# Designing a nanobody against a zinc finger CGNR domain protein

The surface this nanobody covers on its target, a zinc finger CGNR domain-containing protein, is almost entirely helical. It combines acidic side chains, a hydrophobic patch, and a few arginines and a lysine.

Target sequence: MHLNPYGEDAVKLAADLANRRPADACELTDRCRAAGLVVEGPATPEDLERTGEVLDAWEKVVDTTDEHERAELVNRMLAAAAAYPRMTNHVGTGWHLHYRDAGQPLGGVLFSLIAVGTALHLAGRGVHRLRRCAVTECTTIFADTSRTGRQRYCSPRCANRDAVRRHRARVA

Starting nanobody (VHH): QLQLVESGGGLVQAGGSMRLSCAASGTDSLFYMGWHRQAPGKQRELVAKIAFGIEIYDDSVKGRFTISRDNTKNTVYLQMNSLKVEDTAVYYCAAKTYRDAGYTYWGQGTQVTVSS

The predicted pose of the binder on its target:
Amino acid sequence: MHLNPYGEDAVKLAADLANRRPADACELTDRCRAAGLVVEGPATPEDLERTGEVLDAWEKVVDTTDEHERAELVNRMLAAAAAYPRMTNHVGTGWHLHYRDAGQPLGGVLFSLIAVGTALHLAGRGVHRLRRCAVTECTTIFADTSRTGRQRYCSPRCANRDAVRRHRARVA
Amino acid sequence: QLQLVESGGGLVQAGGSMRLSCAASGTDSLFYMGWHRQAPGKQRELVAKIAFGIEIYDDSVKGRFTISRDNTKNTVYLQMNSLKVEDTAVYYCAAKTYRDAGYTYWGQGTQVTVSS
């Protein structure tokens, strides 16, 4: 597992999974591996179910815009995770931090990773830097890594679509 | 084996309040406790849940219902305010353990009837 120390990779994985929920345990496994997570054995249906519950809880954090309330929700997730970091050189891929007990099922690994990674991202980058696209019909969740911290759209395409809409509304 | 014991429920007039309780037996850690309801002729639907410390509500009950959990007793509560006739249903407690996360434990259900 080669996660960024500011939690950005964990938040990106959470957003990817939330934006398009895995259809089954096999897809969950493949997408976690593609994101660079070391997955010991295939995910089970139990992992898929638990991951779904993690993402439901995490989307509440995403959809809570008051900064103090958001921080409180993150603190509740951290308390439930009951995780402590450990240094490891798993399979000789280099020394790195793990935020979970060894041998946990993928659903537990994802919970700890997402909870800690979200906390690191929000604390390190800005508590407001996780939101949904401002285009009403777009539900895409994104992490704001822009210089200004004022990103409103998940993509330039959505930014342009909204700009065109606002222009048409002014000249109509 | 986890067992869920619901209490509360009964008859209440529209606009009234009621509190449901559900105690989980055993020492298993629970990442999920919640309430579902089933009105006659309808499918069981989520009312509110606490998963991983996060409270989530169905839109139909937001602002009127509050879910809470006493972690020391493995007990979840549902405070129901401003009750409407359409809240009439059998209310079921649900829980999931870390040990067998894919399995949902259910209570027997408790009837809530809201009369106009």
């Amino acid at each position: 597992m080669h996660l960024n120390p500011y939690g950005e990779d964990a938040v990106k994985l959470a957003a990817d999974l939330a934006n398009r929920r895995p259809a089954d345990a096999c897809e969950l496994t493949d997408r976690c591996r593609a994101a660079g997570l070391v997955v010991e054995g295939p995910a089970t249906p139990e992992d898929l179910e638990r991951t779904g519950e993690v993402l439901d809880a995490w989307e509440k954090v995403v959809d809570t815009t008051d900064e103090h309330e958001r921080a409180e929700l993150v603190n509740r997730m951290l308390a439930a995770a009951a995780a402590y970091p450990r240094m490891t050189n798993h399979v000789g891929t280099g020394w790195h931090l793990h935020y979970r007990d060894a041998g946990q099922p993928l659903g537990g690994v994802l919970f700890s990773l997402i909870a800690v990674g979200t906390a690191l991202h929000l604390a390190g980058r800005g508590v407001h830097r996780l939101r949904r696209c401002a285009v009403t019909e777009c539900t895409t969740i994104f992490a704001d890594t822009s210089r200004t911290g004022r990103q409103r759209y998940c993509s330039p395409r959505c930014a342009n679509r909204d700009a065109v809409r606002r222009h048409r509304a002014r000249v109509a | 084996q986890l067992q869920l014991v619901e209490s509360g429920g009964g008859l209440v007039q529209a606009g009234g309040s009621m509190r449901l309780s559900c105690a989980a037996s055993g020492t298993d850690s629970l990442f999920y406790m919640g309430w579902h309801r089933q009105a006659p002729g309808k499918q069981r639907e989520l009312v509110a849940k606490i998963a991983f410390g996060i409270e989530i509500y169905d839109d139909s009950v937001k602002g009127r219902f509050t879910i809470s959990r006493d972690n020391t007793k493995n007990t979840v509560y549902l405070q129901m305010n401003s009750l409407k006739v359409e809240d009439t249903a059998v209310y079921y407690c649900a829980a999931k353990t870390y040990r067998d996360a894919g399995y949902t434990y259910w209570g027997q259900g408790t009837q809530v009837t809201v009369s106009s």

All structures and binding outcomes here come from computation, and none has been measured. Residues are numbered sequentially along each chain, not by an antibody scheme.

At the start, the binder's CDR2 places Phe52 and Ile54 on the hydrophobic patch, while its Lys49 and Lys96 pair with the target's acidic residues. Each design adds substitutions to the running best and is compared with it.

## The edges of the site

The first design carries I56T and G102H, and it ranks far lower than the start. Binder Ile56, in CDR2, originally rests against target Asp56, while Gly102 in CDR3 only grazes target Glu46 and Glu49. The variant has no reliable binding pose. Threonine offers less nonpolar surface and histidine adds bulk where there was no side chain, so either could be responsible.

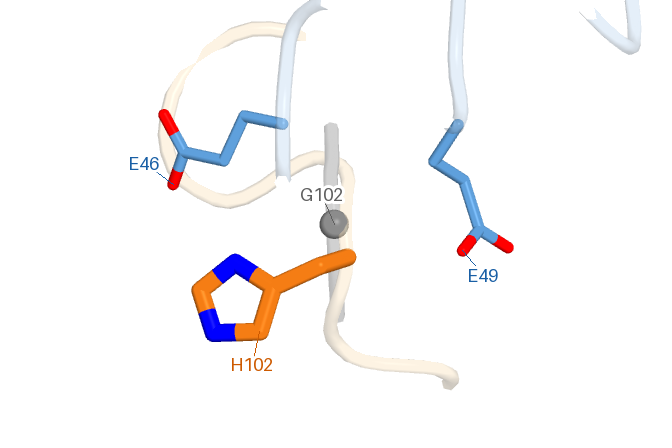
G102H near target Glu46 and Glu49, with the old side chain in gray, the new one in orange and target residues in blue. Only one of the repeated predictions is pictured each time, with dashes for its possible hydrogen bonds; the text goes by what most predictions agree on, which may be fewer bonds.

Y32D with E55G is predicted to be very harmful. In the starting binder, Tyr32 of CDR1 lies against target Glu53, and Glu55 of CDR2 forms a salt bridge with target Arg76. The new design cannot be placed with confidence, plausibly because it sets one carboxylate beside another and also deletes a charge pair.

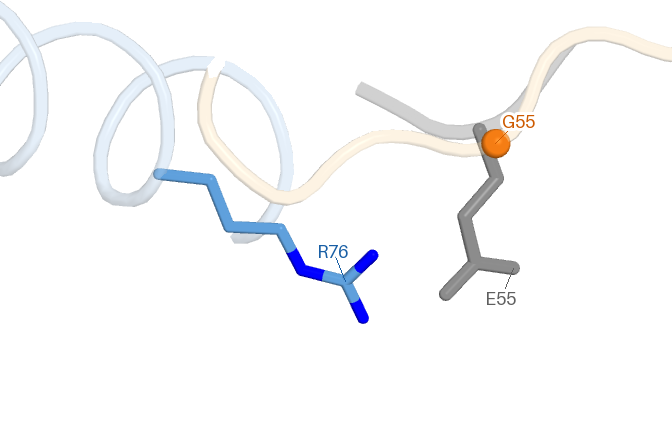
E55G beside target Arg76, with the variant laid onto the earlier design's pose.

## The hydrophobic patch and its border

With F52D and Y98W, the design is predicted to bind much worse. Binder Phe52 normally contacts target Arg50, Glu53, Val54 and Phe111, and binder Tyr98 leans on the same arginine. No dependable pose remains. Burying a charge against valine and phenylalanine is likely to be costly, though the larger tryptophan may contribute.

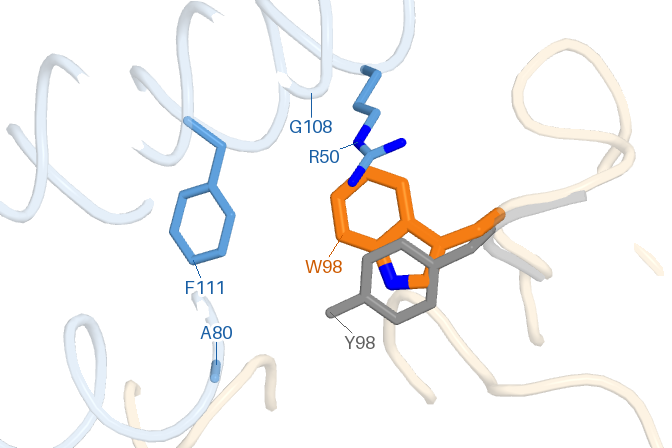
Y98W, overlaid on the earlier pose, with target Arg50, Ala80, Gly108 and Phe111.

Combining F52I and K96N also ranks far lower. The substitutions remove the binder's aromatic ring from the patch, along with the CDR3 lysine that bridges target Glu49 and Glu53, and the pose becomes uncertain. Isoleucine is hydrophobic but differently shaped, and asparagine is short and neutral. Their effects cannot be separated here.

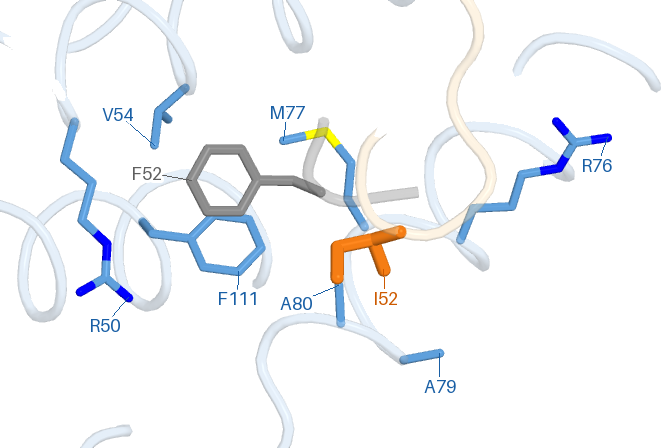
F52I, superposed on the earlier pose, among target residues including Arg50, Val54, Met77 and Phe111.

Next come A51V and I56L, and the modelled interface improves. Binder Ala51 only brushes target Glu53 and Ala57, whereas valine packs against Glu53. Binder Leu56 keeps isoleucine's contact with target Asp56 and also reaches target Lys60. Charged residues have nonpolar carbons along their side chains, and these modest changes of shape appear to cover them better. Both substitutions enter the running best.

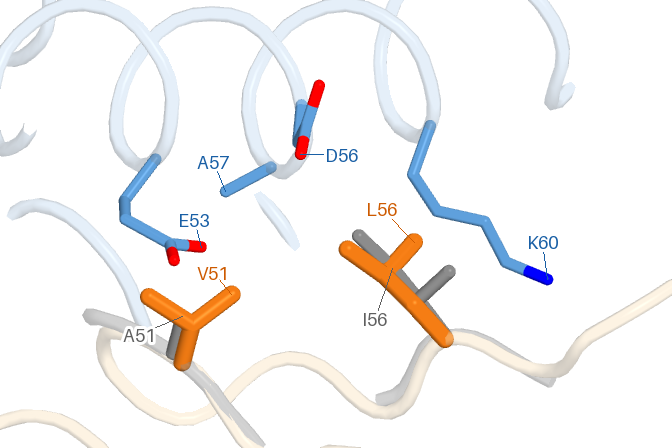
I56L and A51V with target Glu53, Asp56, Ala57 and Lys60.

Adding F52Y and Y98M gives a design that ranks higher. In the running best, binder Phe52 touches target Glu53, Val54, Ala80 and Phe111. Tyrosine retains the hydrophobic partners and forms a hydrogen bond to target Arg50. Binder Tyr98, by now only skimming the surface, gives way to a methionine with a backbone hydrogen bond to that arginine.

Keeping the ring while adding polar contacts is a reasonable explanation, although a backbone bond says little about the methionine side chain itself. Both substitutions are carried forward, and binder Val51 now also rests on target Ala57.

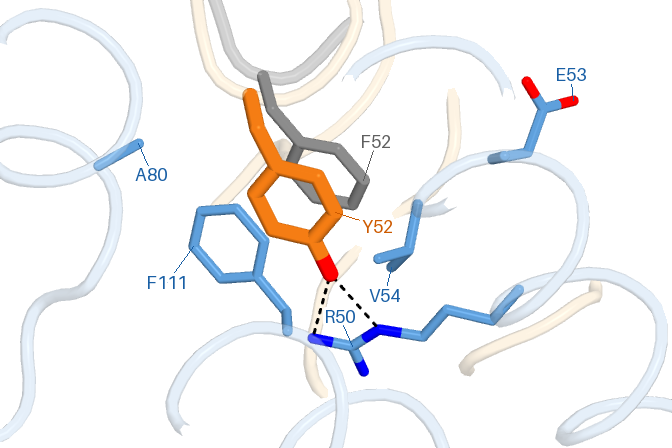
F52Y with target Arg50, Glu53, Val54, Ala80 and Phe111.

## The acidic and basic flanks

Under L56I and K96D, the modelled interface deteriorates sharply. Binder Leu56 had covered target Asp56 and Lys60, and binder Lys96 had paired with target Glu49 and Glu53. The variant finds no convincing pose. Isoleucine at position 56 is tolerated in the starting design, so the likelier cause is the charge reversal, which would point an aspartate at glutamates.

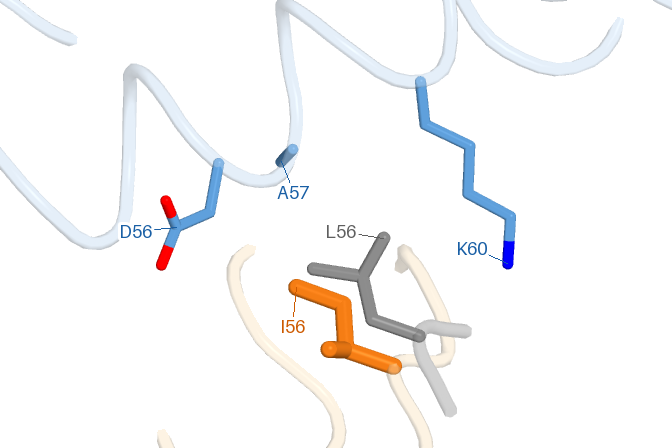
L56I beside target Asp56, Ala57 and Lys60.

The pair E55D and A101S is predicted to be helpful. Binder Glu55, despite its initial salt bridge, makes only glancing contact with target Lys60 and Arg76 in the running best. The shorter aspartate forms salt bridges with both, plus a backbone hydrogen bond to Lys60. In CDR3, Ala101 had packed against target Arg50, while Ser101 merely grazes target Glu46.

The contacts suggest that the gain comes from a better-placed negative charge, but neither substitution is tested alone. This design becomes the running best.

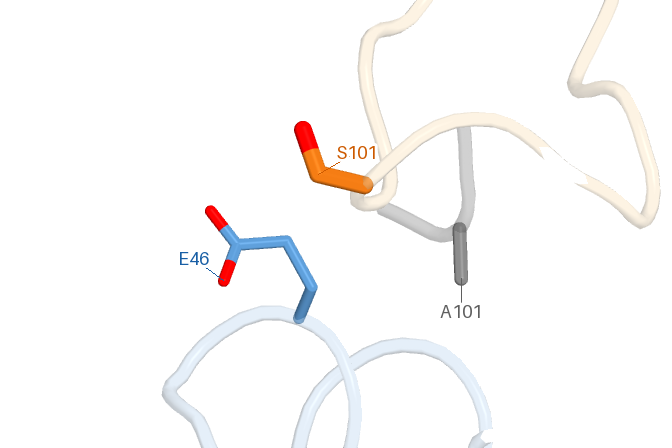
A101S near target Glu46, with the old binder laid onto the new pose.

## CDR2 against the helix

A design with V51K and M98Y ranks far below the running best. Binder Val51 sits against target Glu53 and Ala57, and binder Met98 makes the backbone bond to target Arg50. After the change there is no trustworthy pose. Since earlier designs accommodate Tyr98, suspicion falls on the lysine, which may be too long for this spot despite the nearby acid.

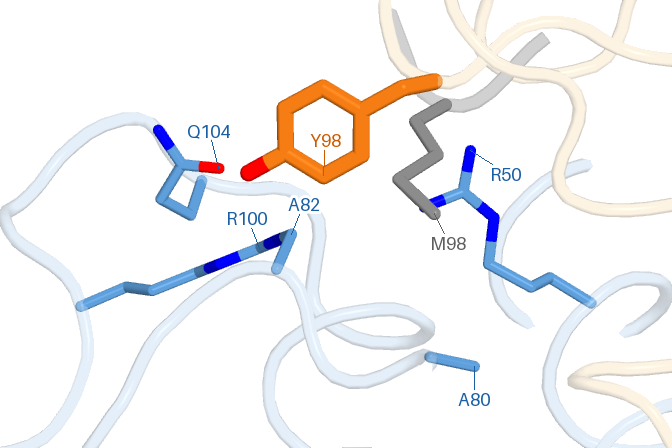
M98Y, placed on the earlier pose, with target Arg50, Ala80, Ala82, Arg100 and Gln104.

V51H together with D55Q is expected to bind much worse. The binder's compact valine becomes a polar ring, and the aspartate that pairs with target Lys60 and Arg76 becomes a neutral amide. Crowding and lost attraction are both plausible, but the pose is too uncertain to show either.

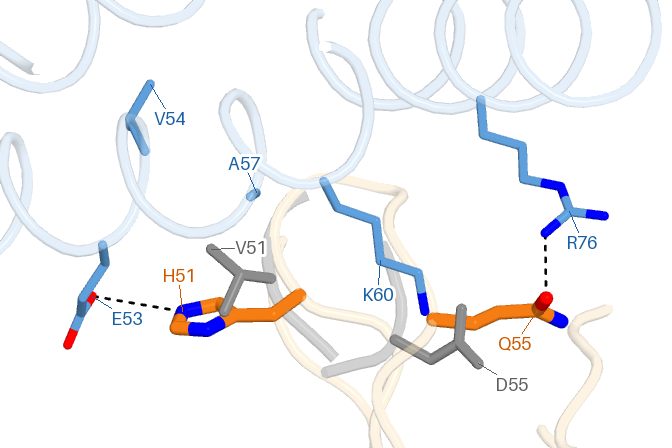
V51H and D55Q with target Glu53, Val54, Ala57, Lys60 and Arg76.

Introducing L56F and S101G makes the modelled interface deteriorate badly. Binder Phe56 keeps leucine's contacts with target Asp56 and Lys60 and adds Ala57, while binder Gly101 has no lasting contact. Elsewhere, binder Tyr52 gains contact with target Glu53, but binder Lys49 loses its salt bridges to target Glu53 and Asp56, and binder Val51 comes off target Ala57. The larger ring may be gaining its contact at its neighbors' expense, and glycine may loosen CDR3.

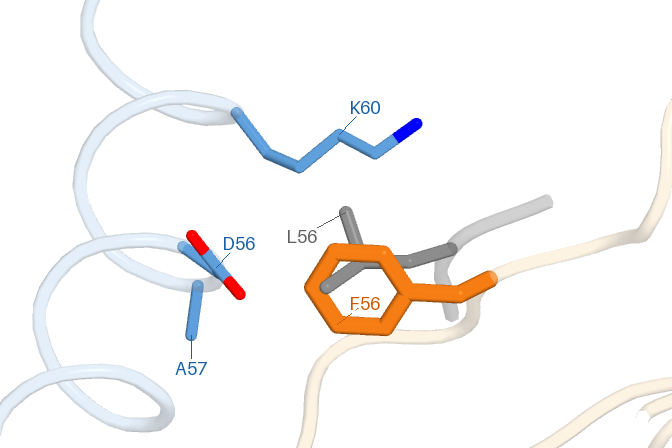
L56F against target Asp56, Ala57 and Lys60.

## Across the CDR loops

D55T and K96R are predicted to be strongly harmful as a pair. Binder Arg96 preserves the salt bridges to target Glu49 and Glu53. Binder Thr55, however, hardly reaches target Lys60, and the aspartate's salt bridges and backbone bond are gone. The visible loss is at position 55, though arginine is not thereby shown to be harmless.

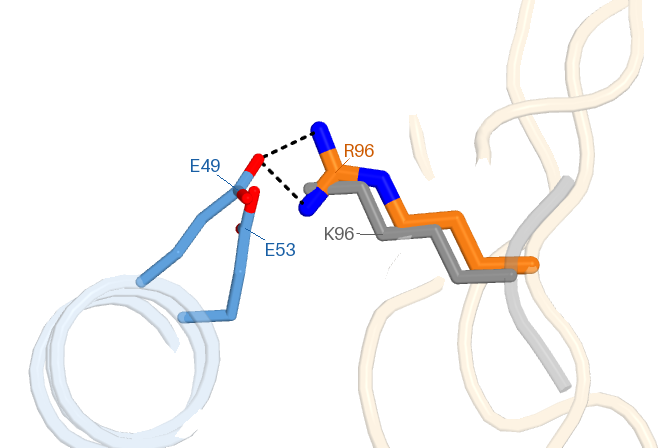
K96R with target Glu49 and Glu53.

The design bearing I54W and D100Y ranks much lower. Binder Ile54 nestles among target Ala57, Lys60, Leu73 and Met77, whereas binder Asp100 only skims target Arg50. The variant has no credible pose. Tryptophan may overfill a space that suits isoleucine, although an effect from CDR3 cannot be excluded.

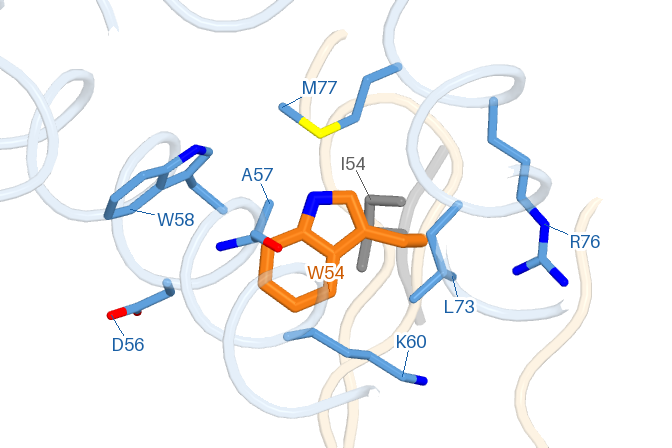
I54W, overlaid on the earlier pose, among target residues including Ala57, Lys60, Leu73 and Met77.

With Y32R and D55A, predicted binding is far worse. Binder Arg32 keeps tyrosine's packing against target Glu53 and adds a salt bridge to it. Meanwhile, binder Ala55 cannot pair with target Lys60 or Arg76, and binder Leu56 slips off Lys60. Any benefit from the new charge pair seems too small to cover those losses.

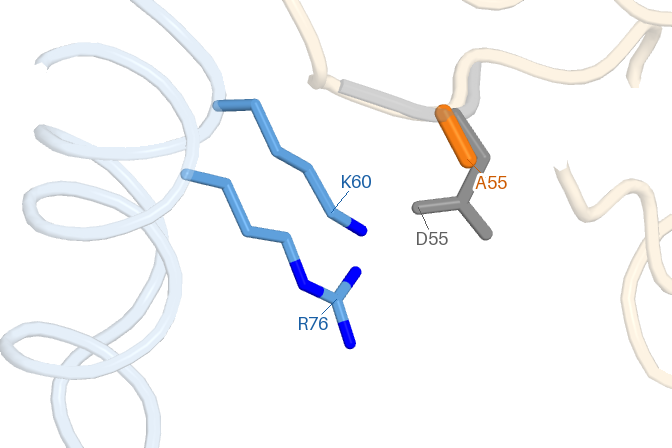
D55A with target Lys60 and Arg76.

V51R plus M98E ranks far lower as well. The binder's Val51 packing against target Glu53 and Ala57 and its Met98 bond to target Arg50 give way to an unresolved pose. Arginine, like lysine and histidine, is larger and more polar than valine, which fits limited room at position 51. Each of these comes with a second substitution, so that remains an inference.

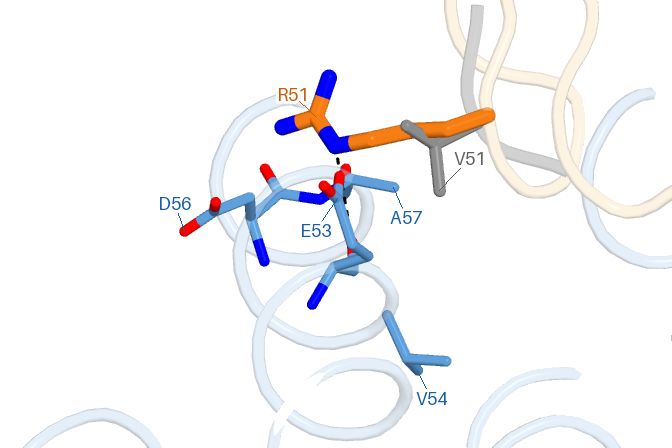
V51R with target Glu53, Val54, Asp56 and Ala57.

After F31L and D55N, the modelled interface deteriorates greatly. Binder Leu31 rests on target Arg50 just as phenylalanine does, but binder Asn55 retains only faint contact with target Lys60. Binder Tyr52 picks up target Glu53, while binder Val51 loses target Ala57. Asparagine is nearly the size of aspartate, which suggests that shape cannot stand in for charge here.

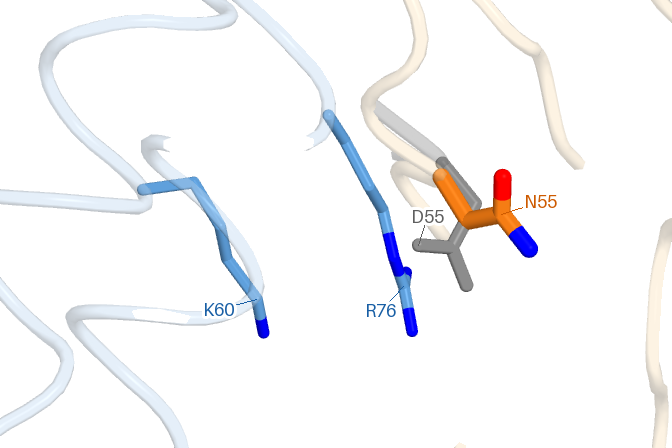
D55N beside target Lys60 and Arg76.

Y32H with D55P is predicted to bind much worse. Binder His32 forms a hydrogen bond to target Glu53 in place of tyrosine's packing, while binder Pro55 only brushes target Lys60, Leu73 and Arg76. Proline has no charge and restricts the backbone, which probably explains the loss of aspartate's salt bridges and hydrogen bond.

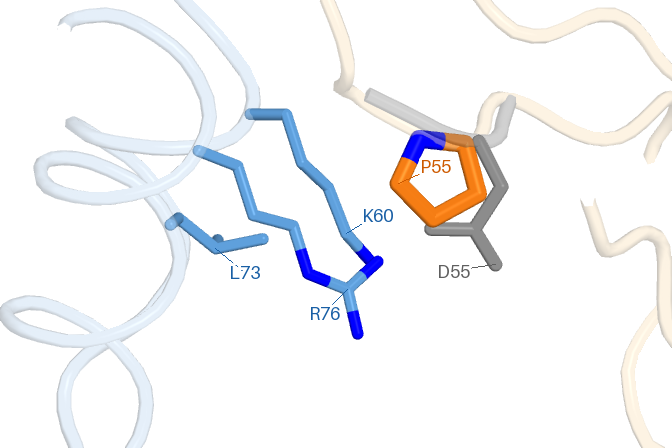
D55P with target Lys60, Leu73 and Arg76.

## The whole interface

The best design overall carries A51V, F52Y, E55D, I56L, Y98M and A101S. It ranks far higher than the start, and its interface is predicted with confidence.

Final sequence: QLQLVESGGGLVQAGGSMRLSCAASGTDSLFYMGWHRQAPGKQRELVAKIVYGIDLYDDSVKGRFTISRDNTKNTVYLQMNSLKVEDTAVYYCAAKTMRDSGYTYWGQGTQVTVSS

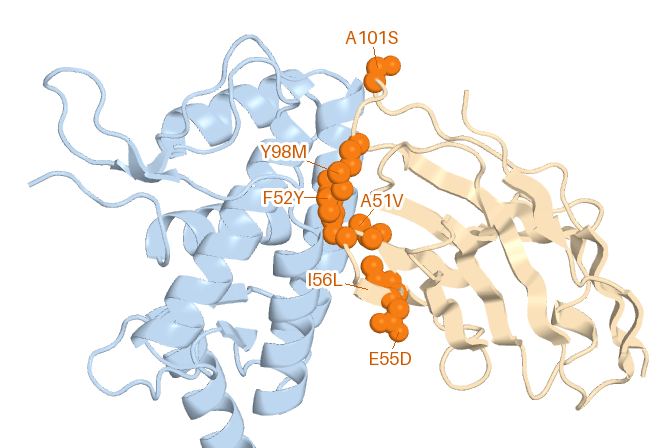
The final complex, with the target in pale blue, the binder in pale orange and the side chains that differ from the start as orange spheres.

The predictions favor a binder whose CDR2 supplies closely fitted packing. That means a small hydrophobic Val51 against target Glu53 and Ala57, and an aromatic Tyr52 over target Val54, Ala80 and Phe111. The tyrosine's earlier hydrogen bond is not seen in the final complex, so its ring is the steadier feature. Medium aliphatic side chains complete the fit, with binder Ile54 reaching target Leu73 and Met77 and binder Leu56 covering target Asp56 and Lys60.

Around that packing, they favor complementary charges. Binder Lys49 and Lys96 meet target Glu49, Glu53 and Asp56, and the binder's short, acidic Asp55 meets target Lys60 and Arg76. Binder Phe31 and the Met98 backbone bond engage target Arg50, while binder Tyr32 lies on target Glu53.

Because all substitutions come in pairs, the cautions for single positions are inferred. The predictions disfavor neutral residues at binder position 55, loss of the positive charge at 96 or the ring at 52, large polar residues at 51, and bulky aromatics at 54 or 56. In these designs, a new contact elsewhere never makes up for losing the salt bridges of binder Lys49 or Asp55.